Side-chain swaps in a nanobody against a Cyclobacteriaceae sigma-70 factor

The target is a sigma-70 family RNA polymerase sigma factor from Cyclobacteriaceae, possibly just one domain of it.

Target sequence: MQDLQNSREFENPFSFSKDNGHLADDASIWNLFKSGNESAFIKIYESNFDRLYAYGLRITKDKDLVKDSIQDLFIELRKGRNNLGNTDNIKFYLFKCLKRKIIKESGKWYSNLEDINDNYFFSFNFSHEHHLINRQIDEEQVMKLDLAVKKLSPRKKEVIYYFFYEGLSYQQIQEIMGLENIKSARNLIYKALDFLREVLK

Starting nanobody (numbered sequentially, without an antibody scheme): EVQLQASGGGLVQPGGSLRLSCAASGINNGPLMVSWYRQAPGKQREVVATIILWVLLKYQDSVEGRFTISRDMAKNTVYLQMNSLKPEDTAVYFCNAGLNFRTRQGYWGQGTQVTVSS

This is the structural model for those sequences.
């Protein structure tokens, strides 16, 4: 299977009329991609590949699975673009797609959600957020937070990552984590924060 | 567009109390980190209190035990409860918010004047 980094060298095999590169928002870029604009597709791929790779590695340690899943994701998007729904947040759309593909490939034989929860993995390390942490808190506080975050269950780590690192809304968190409703997303965040508060006492 | 508004300042006698508010709008989530700063006349702006991940609190030594930082997640608002106020607490108070881990400089609110005088 091809490495997705090699796929970033993928040439557009077609000439296409280029009219601009000034599209300002995700909804406009997404609509151009859906209509067949190859420059929009390439922009979506190039702008999001590194973020998707880093995100995928939080869900699984299998680097080849992440690369293969990203490649499959973009192949499927390109092939099916005429039937895609609208979005104004391409990053979130792609996160959902990638998470679904990785979970499906890693959990092919599980029979219920409890099995996948037992093997669920999510990696998040607070101390690796160098820029913000270095300017706003000292290294001792970073270490305390990092130790506390490491004690969170995988689901609680995941929700903290989405909420504070990626800045996803409660609605988006509800969607990507498959929660019953927005209240469930809020409650999971509160439970994670309560846990951190108890550990940091 | 992210906006922060600090409010709640005023004139108070020594030993009195005030509660400052830092309200955020234009965001879906509460800030990752909020710091209260103050700047007295002729002095540099200094950090007074910080709340991180809504759980980790840090205070400047001179205000610990007297000031309490807290938040209301529903209103996207962070508070600074200031008790046992002293004349040396007189300053313009500002809030700075880092919205998520990707925020490099954070957002500043307009200041609110706190004056502690007889």
């Amino acid at each position: 299977m091809q490495d997705l980094q090699n796929s970033r060298e993928f040439e557009n095999p077609f000439s296409f009329s280029k009219d601009n590169g000034h599209l300002a928002d995700d909804a406009s870029i997404w609509n151009l991609f859906k209509s067949g604009n190859e420059s929009a597709f390439i922009k979506i791929y190039e702008s999001n590949f590194d973020r998707l790779y880093a995100y995928g590695l939080r869900i699984t340690k299998d680097k080849d699975l992440v690369k293969d899943s990203i490649q499959d994701l973009f192949i499927e998007l390109r092939k099916g673009r005429n039937n895609l729904g609208n979005t104004d947040n391409i990053k979130f759309y792609l996160f959902k797609c990638l998470k679904r593909k990785i979970i499906k490939e890693s959990g092919k034989w599980y029979s219920n959600l409890e099995d996948i929860n037992d093997n669920y993995f999510f990696s998040f390390n607070f101390s690796h957020e160098h820029h913000l942490i270095n300017r706003q808190i000292d290294e001792e506080q970073v270490m305390k937070l990092d130790l506390a975050v490491k004690k969170l269950s995988p689901r609680k780590k995941e929700v903290i990552y989405y909420f504070f690192y990626e800045g996803l809304s409660y609605q988006q968190i509800q969607e990507i984590m498959g929660l019953e409703n927005i209240k469930s997303a809020r409650n999971l965040i509160y439970k994670a924060l309560d846990f951190l508060r108890e550990v940091l006492k | 567009e992210v906006q922060l508004q600090a409010s709640g300042g005023g004139l108070v006698q020594p030993g009195g109390s005030l509660r400052l508010s830092c309200a955020a709008s234009g965001i879906n989530n509460g800030p990752l980190m909020v710091s209260w700063y103050r700047q007295a006349p002729g002095k540099q702006r200094e950090v007074v209190a910080t709340i991180i991940l809504w759980v980790l609190l840090k205070y400047q030594d001179s205000v610990e035990g007297r000031f309490t930082i807290s938040r209301d997640m529903a209103k996207n608002t962070v508070y600074l409860q200031m008790n046992s106020l002293k004349p040396e607490d007189t300053a313009v108070y500002f809030c700075n918010a880092g919205l998520n881990f990707r925020t490099r400089q954070g957002y500043w609110g307009q200041g609110t004047q706190v004056t502690v005088s007889s």

All structures and binding effects described here were inferred by computation, not observed in an experiment.

1. N29F+W54L+V55I lowered predicted affinity, so the starting design remained the reference. In CDR1, Asn29 had hydrogen-bonded to the target backbone at Phe163, Gly167 and Leu168, which a phenylalanine side chain cannot do. In CDR2, Trp54 and Val55 had covered a hydrophobic patch including the target's Phe164, Leu193 and Leu200. The candidate had no reliable pose, leaving it unclear which change mattered.

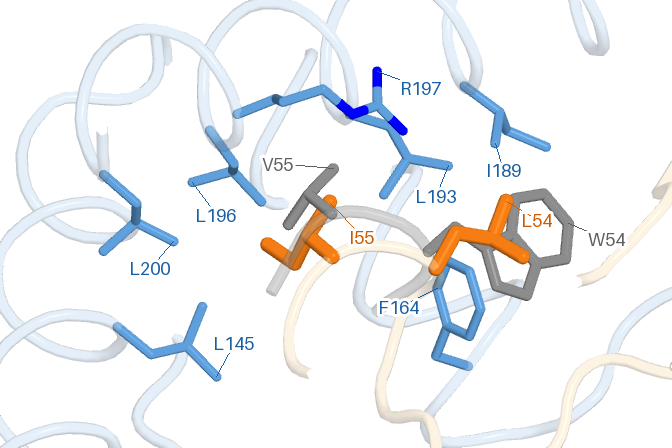
V55I and W54L near the target's Phe164, Leu193 and Leu200, with old side chains in gray, new ones in orange and target residues in blue. Here and below, any dashes link polar atoms that lie close in one sampled model; a bond that most other predictions lack is treated as absent in the text.

2. G30P raised predicted affinity and became the reference. Gly30 in CDR1 had only grazed the target's Phe163 and Phe164, whereas proline rested against Phe163, and the binder's Trp54 let go of Phe163 and Leu193. Proline offers a small nonpolar ring and restricts the backbone, so both packing and a stiffer loop may have helped.

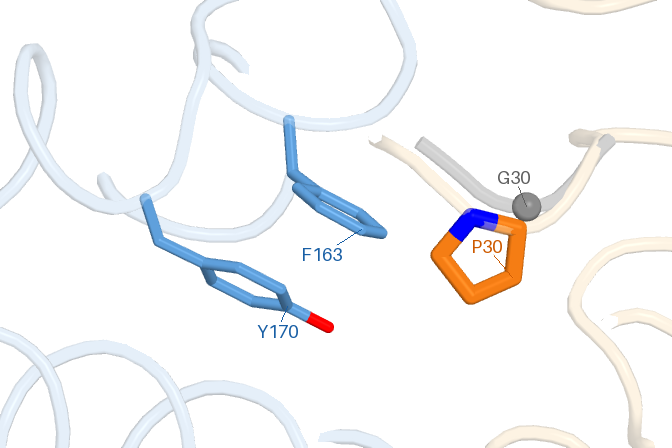
G30P beside the target's Phe163 and Tyr170.

3. With I52V+V55T+R104K, predicted affinity was much lower. Ile52 and Val55 in CDR2 had touched the target's Ile137 and Arg197 respectively, and Arg104 in CDR3 had lain against its Leu132. The swaps look conservative, but they trimmed one hydrophobic side chain, put a hydroxyl on another and removed a flat guanidinium group. No trustworthy complex emerged to separate these effects.

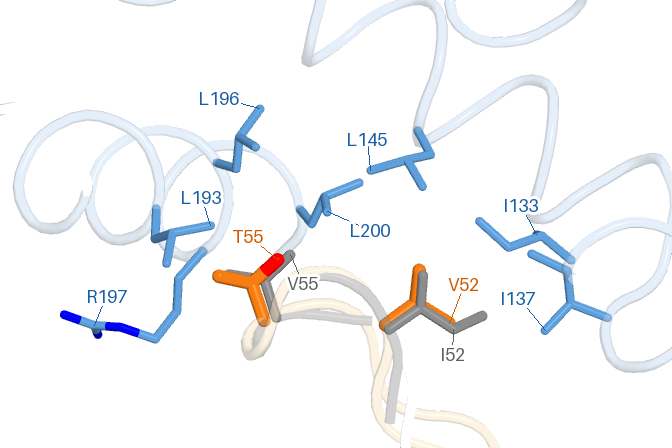
V55T and I52V with the target's Ile137, Leu193, Arg197 and Leu200.

4. N100R+R102S also gave far lower predicted affinity. In CDR3, Asn100 had made only marginal contact, but Arg102 had formed a salt bridge with the target's Glu166, lain along Tyr165 and hydrogen-bonded to the Ser17 backbone, despite the like charge of Arg51 nearby. Serine cannot supply that reach or charge, and arginine at 100 may have crowded the loop. The pose was too uncertain to confirm either idea.

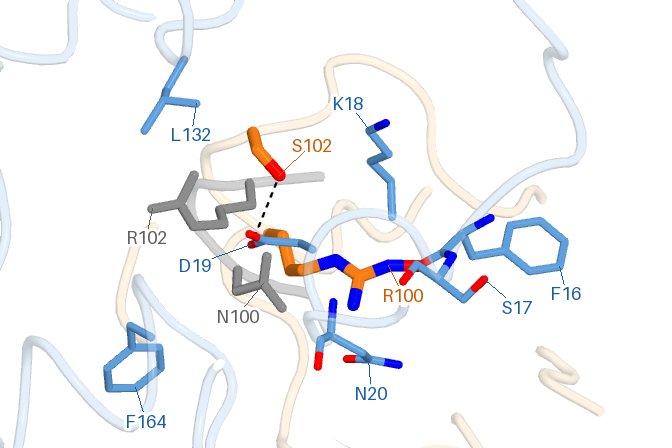
R102S and N100R with the target's Phe16, Ser17, Leu132 and Phe164.

5. Predicted affinity was lower for P30H+T50K. Lys50 in CDR2 gained hydrogen bonds to the target's Gln141 and Gln136 backbone, where threonine had hardly made contact. However, His30 only brushed the Phe163 that proline had packed against, and the binder's Ser35 lost its hydrogen bond to Gln136. The new bonds apparently did not make up for the losses.

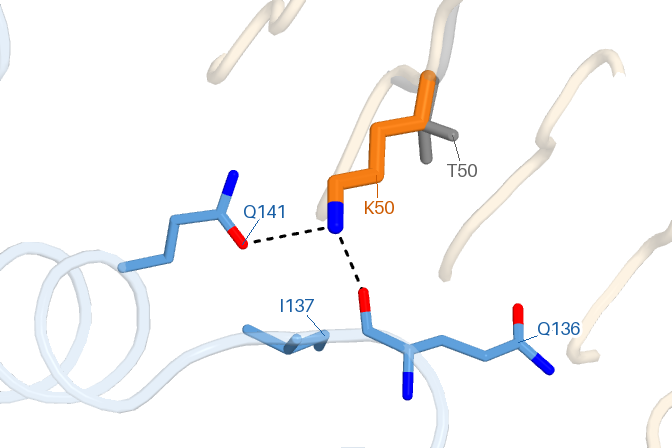
T50K near the target's Gln136, Ile137 and Gln141.

6. P31D alone made predicted affinity much lower. Pro31 in CDR1 had scarcely reached the target's Phe164, so lost contact explains little, yet the candidate could not be placed with confidence. The proline may have been holding the loop in a useful shape.

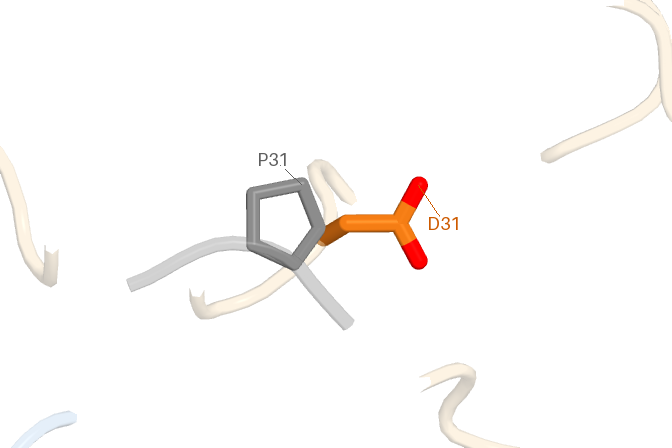
P31D, with no target residue close enough to be drawn.

7. F101L gave higher predicted affinity and became the new reference. Phe101 in CDR3 had contacted the target's Phe124, Phe126, Glu129, Ile133, Phe164 and Tyr165. Leucine kept Phe126, Glu129 and Tyr165, along with the backbone-to-backbone hydrogen bond to Phe164, while the binder's Met33 moved from Ile133 to Pro13 and Phe14. A smaller hydrophobic side chain perhaps fitted this aromatic site more comfortably, even though it touched less of it.

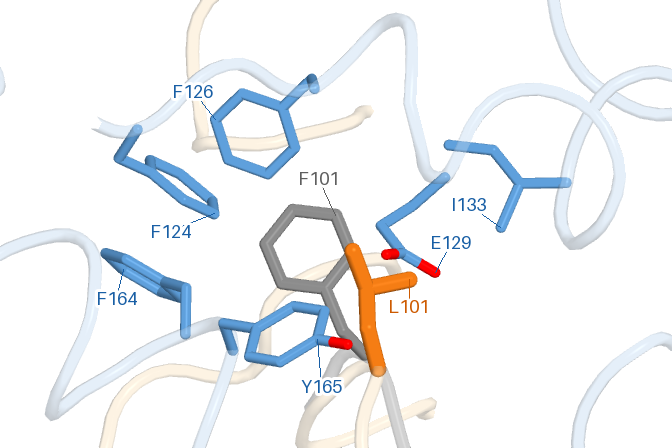
F101L among the target's Phe124, Phe126, Phe164 and Tyr165.

8. P30V+R104G sent predicted affinity far lower. Val30 failed to keep proline's contact with the target's Phe163. Arg104 had leaned on the target's Phe14 and paired backbones with Ser15, whereas glycine merely skimmed Phe10, and the binder's Gly106 lost its own bond to Ser15. Both swaps removed packing and probably loosened their loops.

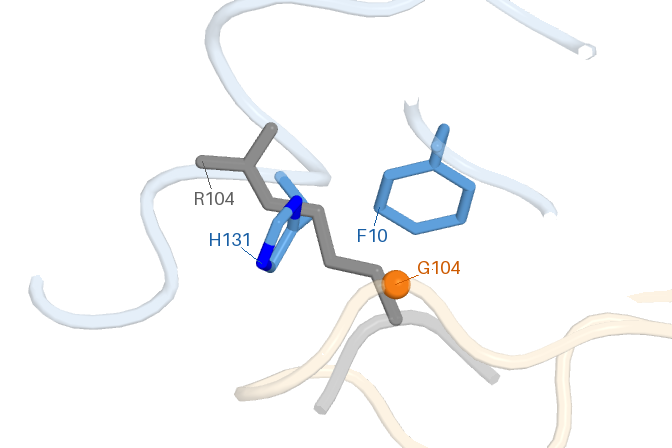
R104G near the target's Phe10 and His131, with the old binder laid onto the new pose.

9. Predicted affinity was higher with L53I+L57I+Q105R, and all three swaps were carried forward. In CDR2, Ile53 touched the target's Phe126, Leu145 and Phe164, just as leucine had. Ile57 gained a hydrogen bond through its backbone to the target's Gln141, and the binder's Val55 picked up Leu193. In CDR3, Arg105 largely gave up glutamine's contact with the target's Ser17. Better seating of CDR2 was a plausible cause, but this candidate could not assign credit.

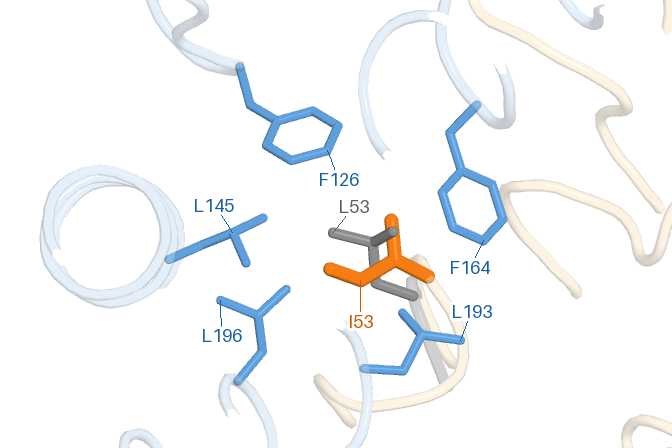
L53I facing the target's Phe126, Leu145 and Phe164.

10. For P31L, predicted affinity was much lower. Leu31 found no stable contact, the pose shifted, and the binder's Leu56 and Met73 came away from the target's Leu145 and Phe163 respectively. Since a charged and a hydrophobic replacement both fared badly, Pro31 probably mattered for its backbone geometry.

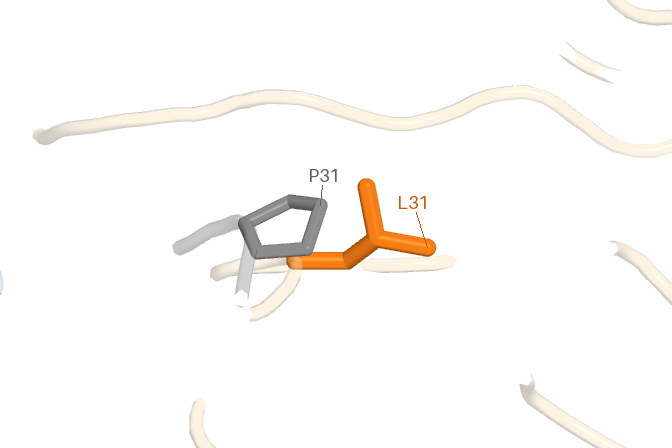
P31L, with no target residue within drawing distance.

11. L101E led to far lower predicted affinity. Leu101 had nestled against the target's Phe126, His130 and Tyr165, with backbone hydrogen bonds to Phe164 and Tyr165. Glutamate instead formed a salt bridge with the target's Arg135 in a shifted pose, and CDR2 lost contacts with Leu145 and Phe164. A carboxylate is costly to bury among aromatic rings, which likely explains why it left the site.

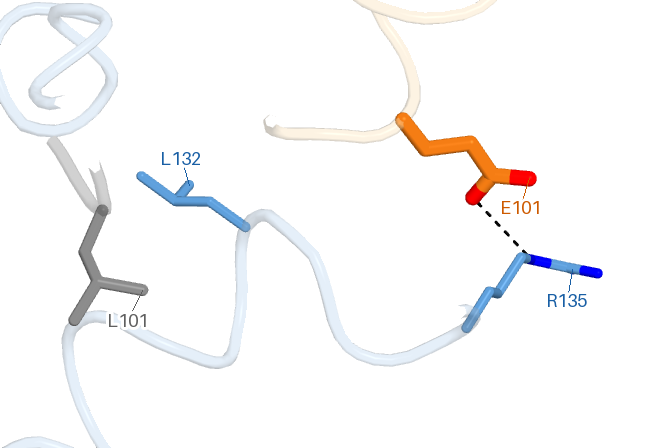
L101E near the target's Leu132 and Arg135, with the old binder laid onto the new pose.

12. I57R lowered predicted affinity. The backbone hydrogen bond from position 57 to the target's Gln141 disappeared, and the binder's Trp54 traded Phe164 for Leu193. Arginine added little contact of its own. Because leucine had also lacked that bond, the beta-branched isoleucine may have helped set the local backbone.

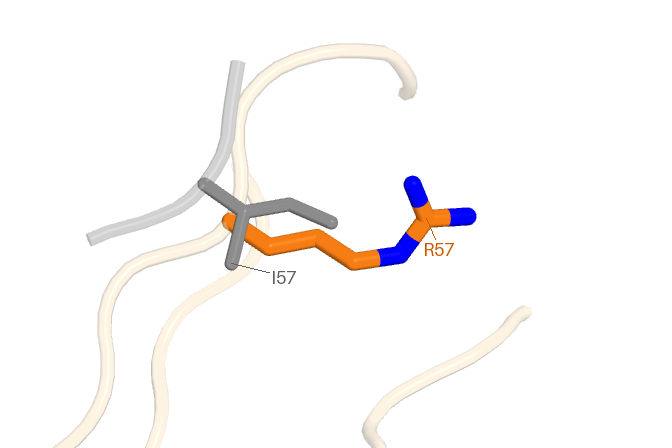
I57R, with no target residue near enough to appear.

13. W54S+G98R+R102S came out with lower predicted affinity. Ser54 lost tryptophan's contact with the target's Phe164, though its backbone bonded to Arg197. Ser102 held on to the target's Tyr165 but gave up the Glu166 salt bridge. In the shifted pose, Arg98 in CDR3 gained packing and a hydrogen bond with the target's His131. Losing two large side chains may have outweighed that gain.

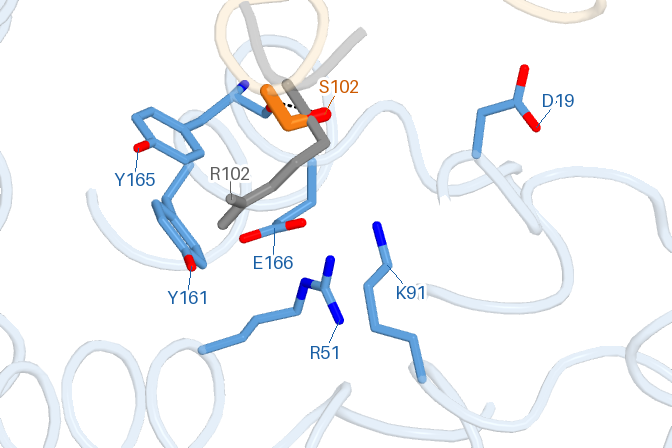
R102S with the target's Arg51, Tyr165 and Glu166.

14. I53L left predicted affinity about the same, and the reference kept isoleucine. Both isomers contacted the target's Phe126, Leu145 and Phe164, so this hydrophobic site seemed indifferent to their branching. The reversion also suggested that the gain in candidate 9 owed more to L57I, Q105R or both.

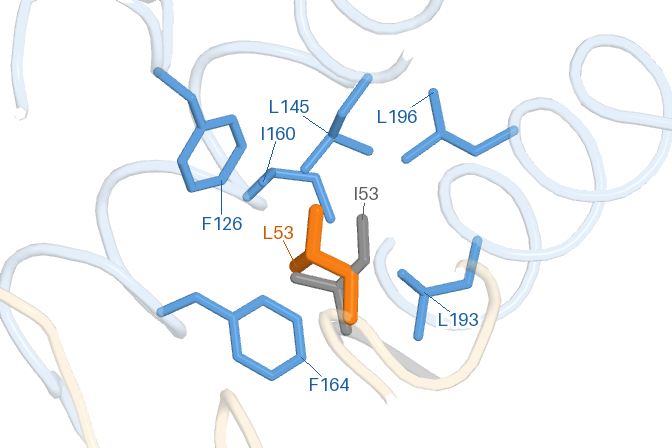
I53L beside the target's Phe126, Leu145 and Phe164.

15. Predicted affinity was far lower after P30I+M33L+N100A. Pro30 had sat against the target's Phe163, Met33 in CDR1 against Phe14 and Gln136, and Asn100 against Gly167. With no dependable pose, the new contacts were unknown. Every candidate that replaced Pro30 had lost ground, although each carried other swaps too.

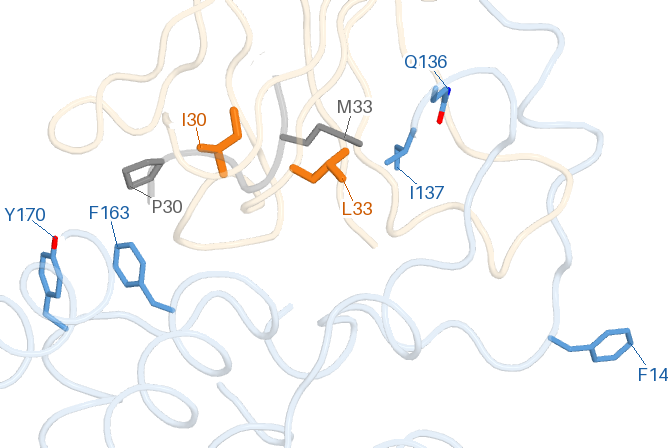
M33L and P30I with the target's Phe14, Gln136 and Phe163.

16. M33A+K58R resulted in lower predicted affinity. Alanine was too short to keep methionine's contacts with the target's Phe14 and Gln136. In CDR2, Arg58 preserved lysine's salt bridge to the target's Asp138 and hydrogen-bonded to Gln141, but no longer lay against Ile137. With the charge pair intact, lost packing was the likelier cause.

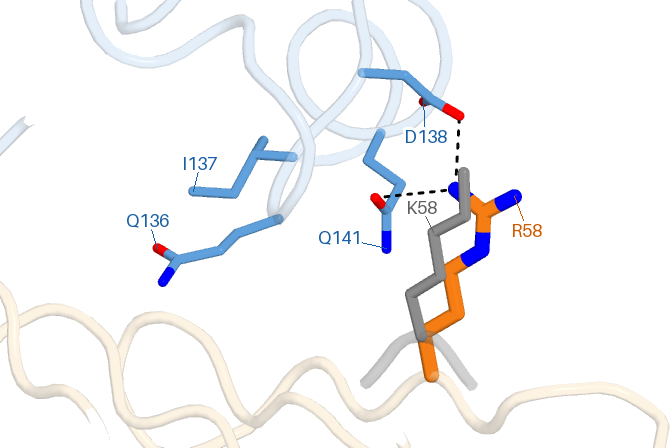
K58R near the target's Ile137, Asp138 and Gln141.

17. L32A+G98R produced higher predicted affinity and took over as the reference. Ala32 in CDR1 kept the target's Phe164 but released Phe14, and Arg98 only grazed its Leu132, Asn134 and Gln136. The pose shifted so that the binder's Ser35 and framework Tyr37 met Gln136, while Ile53 left Phe126. The benefit probably came from this reseating. Neither swap was tested alone, and G98R had also been part of the lower-ranked candidate 13.

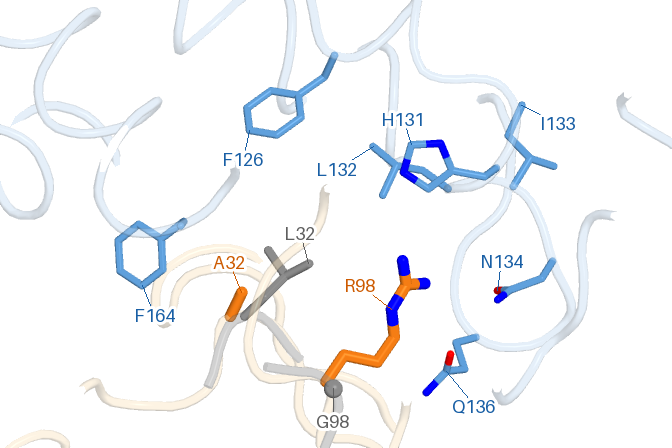
L32A and G98R with the target's Leu132, Asn134, Gln136 and Phe164.

18. With T50I+N100G, predicted affinity was much lower. Thr50 had by now been hydrogen-bonding to the target's Gln136 backbone. Isoleucine, lacking a hydroxyl, could only make nonpolar contact with Gln136 and Ile137. The pose moved, and the binder's Ser35 and Tyr37 lost Gln136 as well. Position 100 hardly touched the target either way, but glycine may have made CDR3 more flexible.

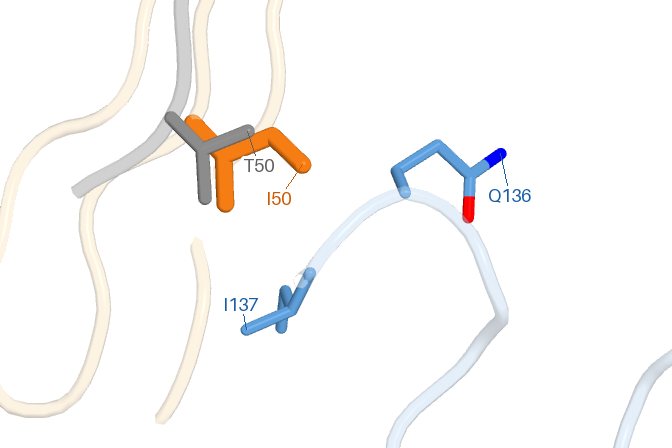
T50I beside the target's Gln136 and Ile137.

Candidate 17 was the best design overall, carrying G30P+L32A+L53I+L57I+G98R+F101L+Q105R. Its modelled interface was confident, and its predicted affinity was far higher than that of the start.

Final sequence: EVQLQASGGGLVQPGGSLRLSCAASGINNPPAMVSWYRQAPGKQREVVATIIIWVLIKYQDSVEGRFTISRDMAKNTVYLQMNSLKPEDTAVYFCNARLNLRTRRGYWGQGTQVTVSS

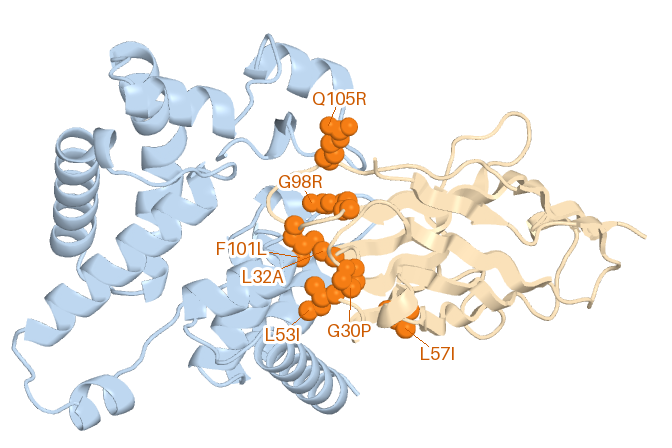
The whole final complex, with the target in pale blue, the binder in pale orange and side chains that differ from the start as orange spheres.

For this target, the predictions favor hydrophobic coverage of its helices. That means proline at binder position 30 against Phe163, Ala32 and Trp54 against Phe164, isoleucine or leucine at 53 against Leu145 and Phe164, and Val55 against Leu193, Leu196 and Leu200. Position 101 did best with leucine, lying against the target's Phe126 and Tyr165 with its backbone bonded to Phe164 and Tyr165.

Around that core, the favored design used the binder's Ser35, Thr50 and Asn96 to hydrogen-bond with the target's Gln136, and Met33 and Ile52 to cover Ile137. The binder's Asn29 bonded to the target's Leu168 backbone, while Lys58 and Arg102 paired with Asp138 and Glu166 respectively. Pro31 and Ile57 appear worth keeping for loop shape despite little side-chain contact.

The clearest things the predictions argue against are replacing Pro31, placing an acid at 101 and putting arginine at 57. Replacing Pro30 or Thr50 and shortening Met33, Trp54, Arg102 or Arg104 also look unfavorable, though that evidence came only from combined swaps.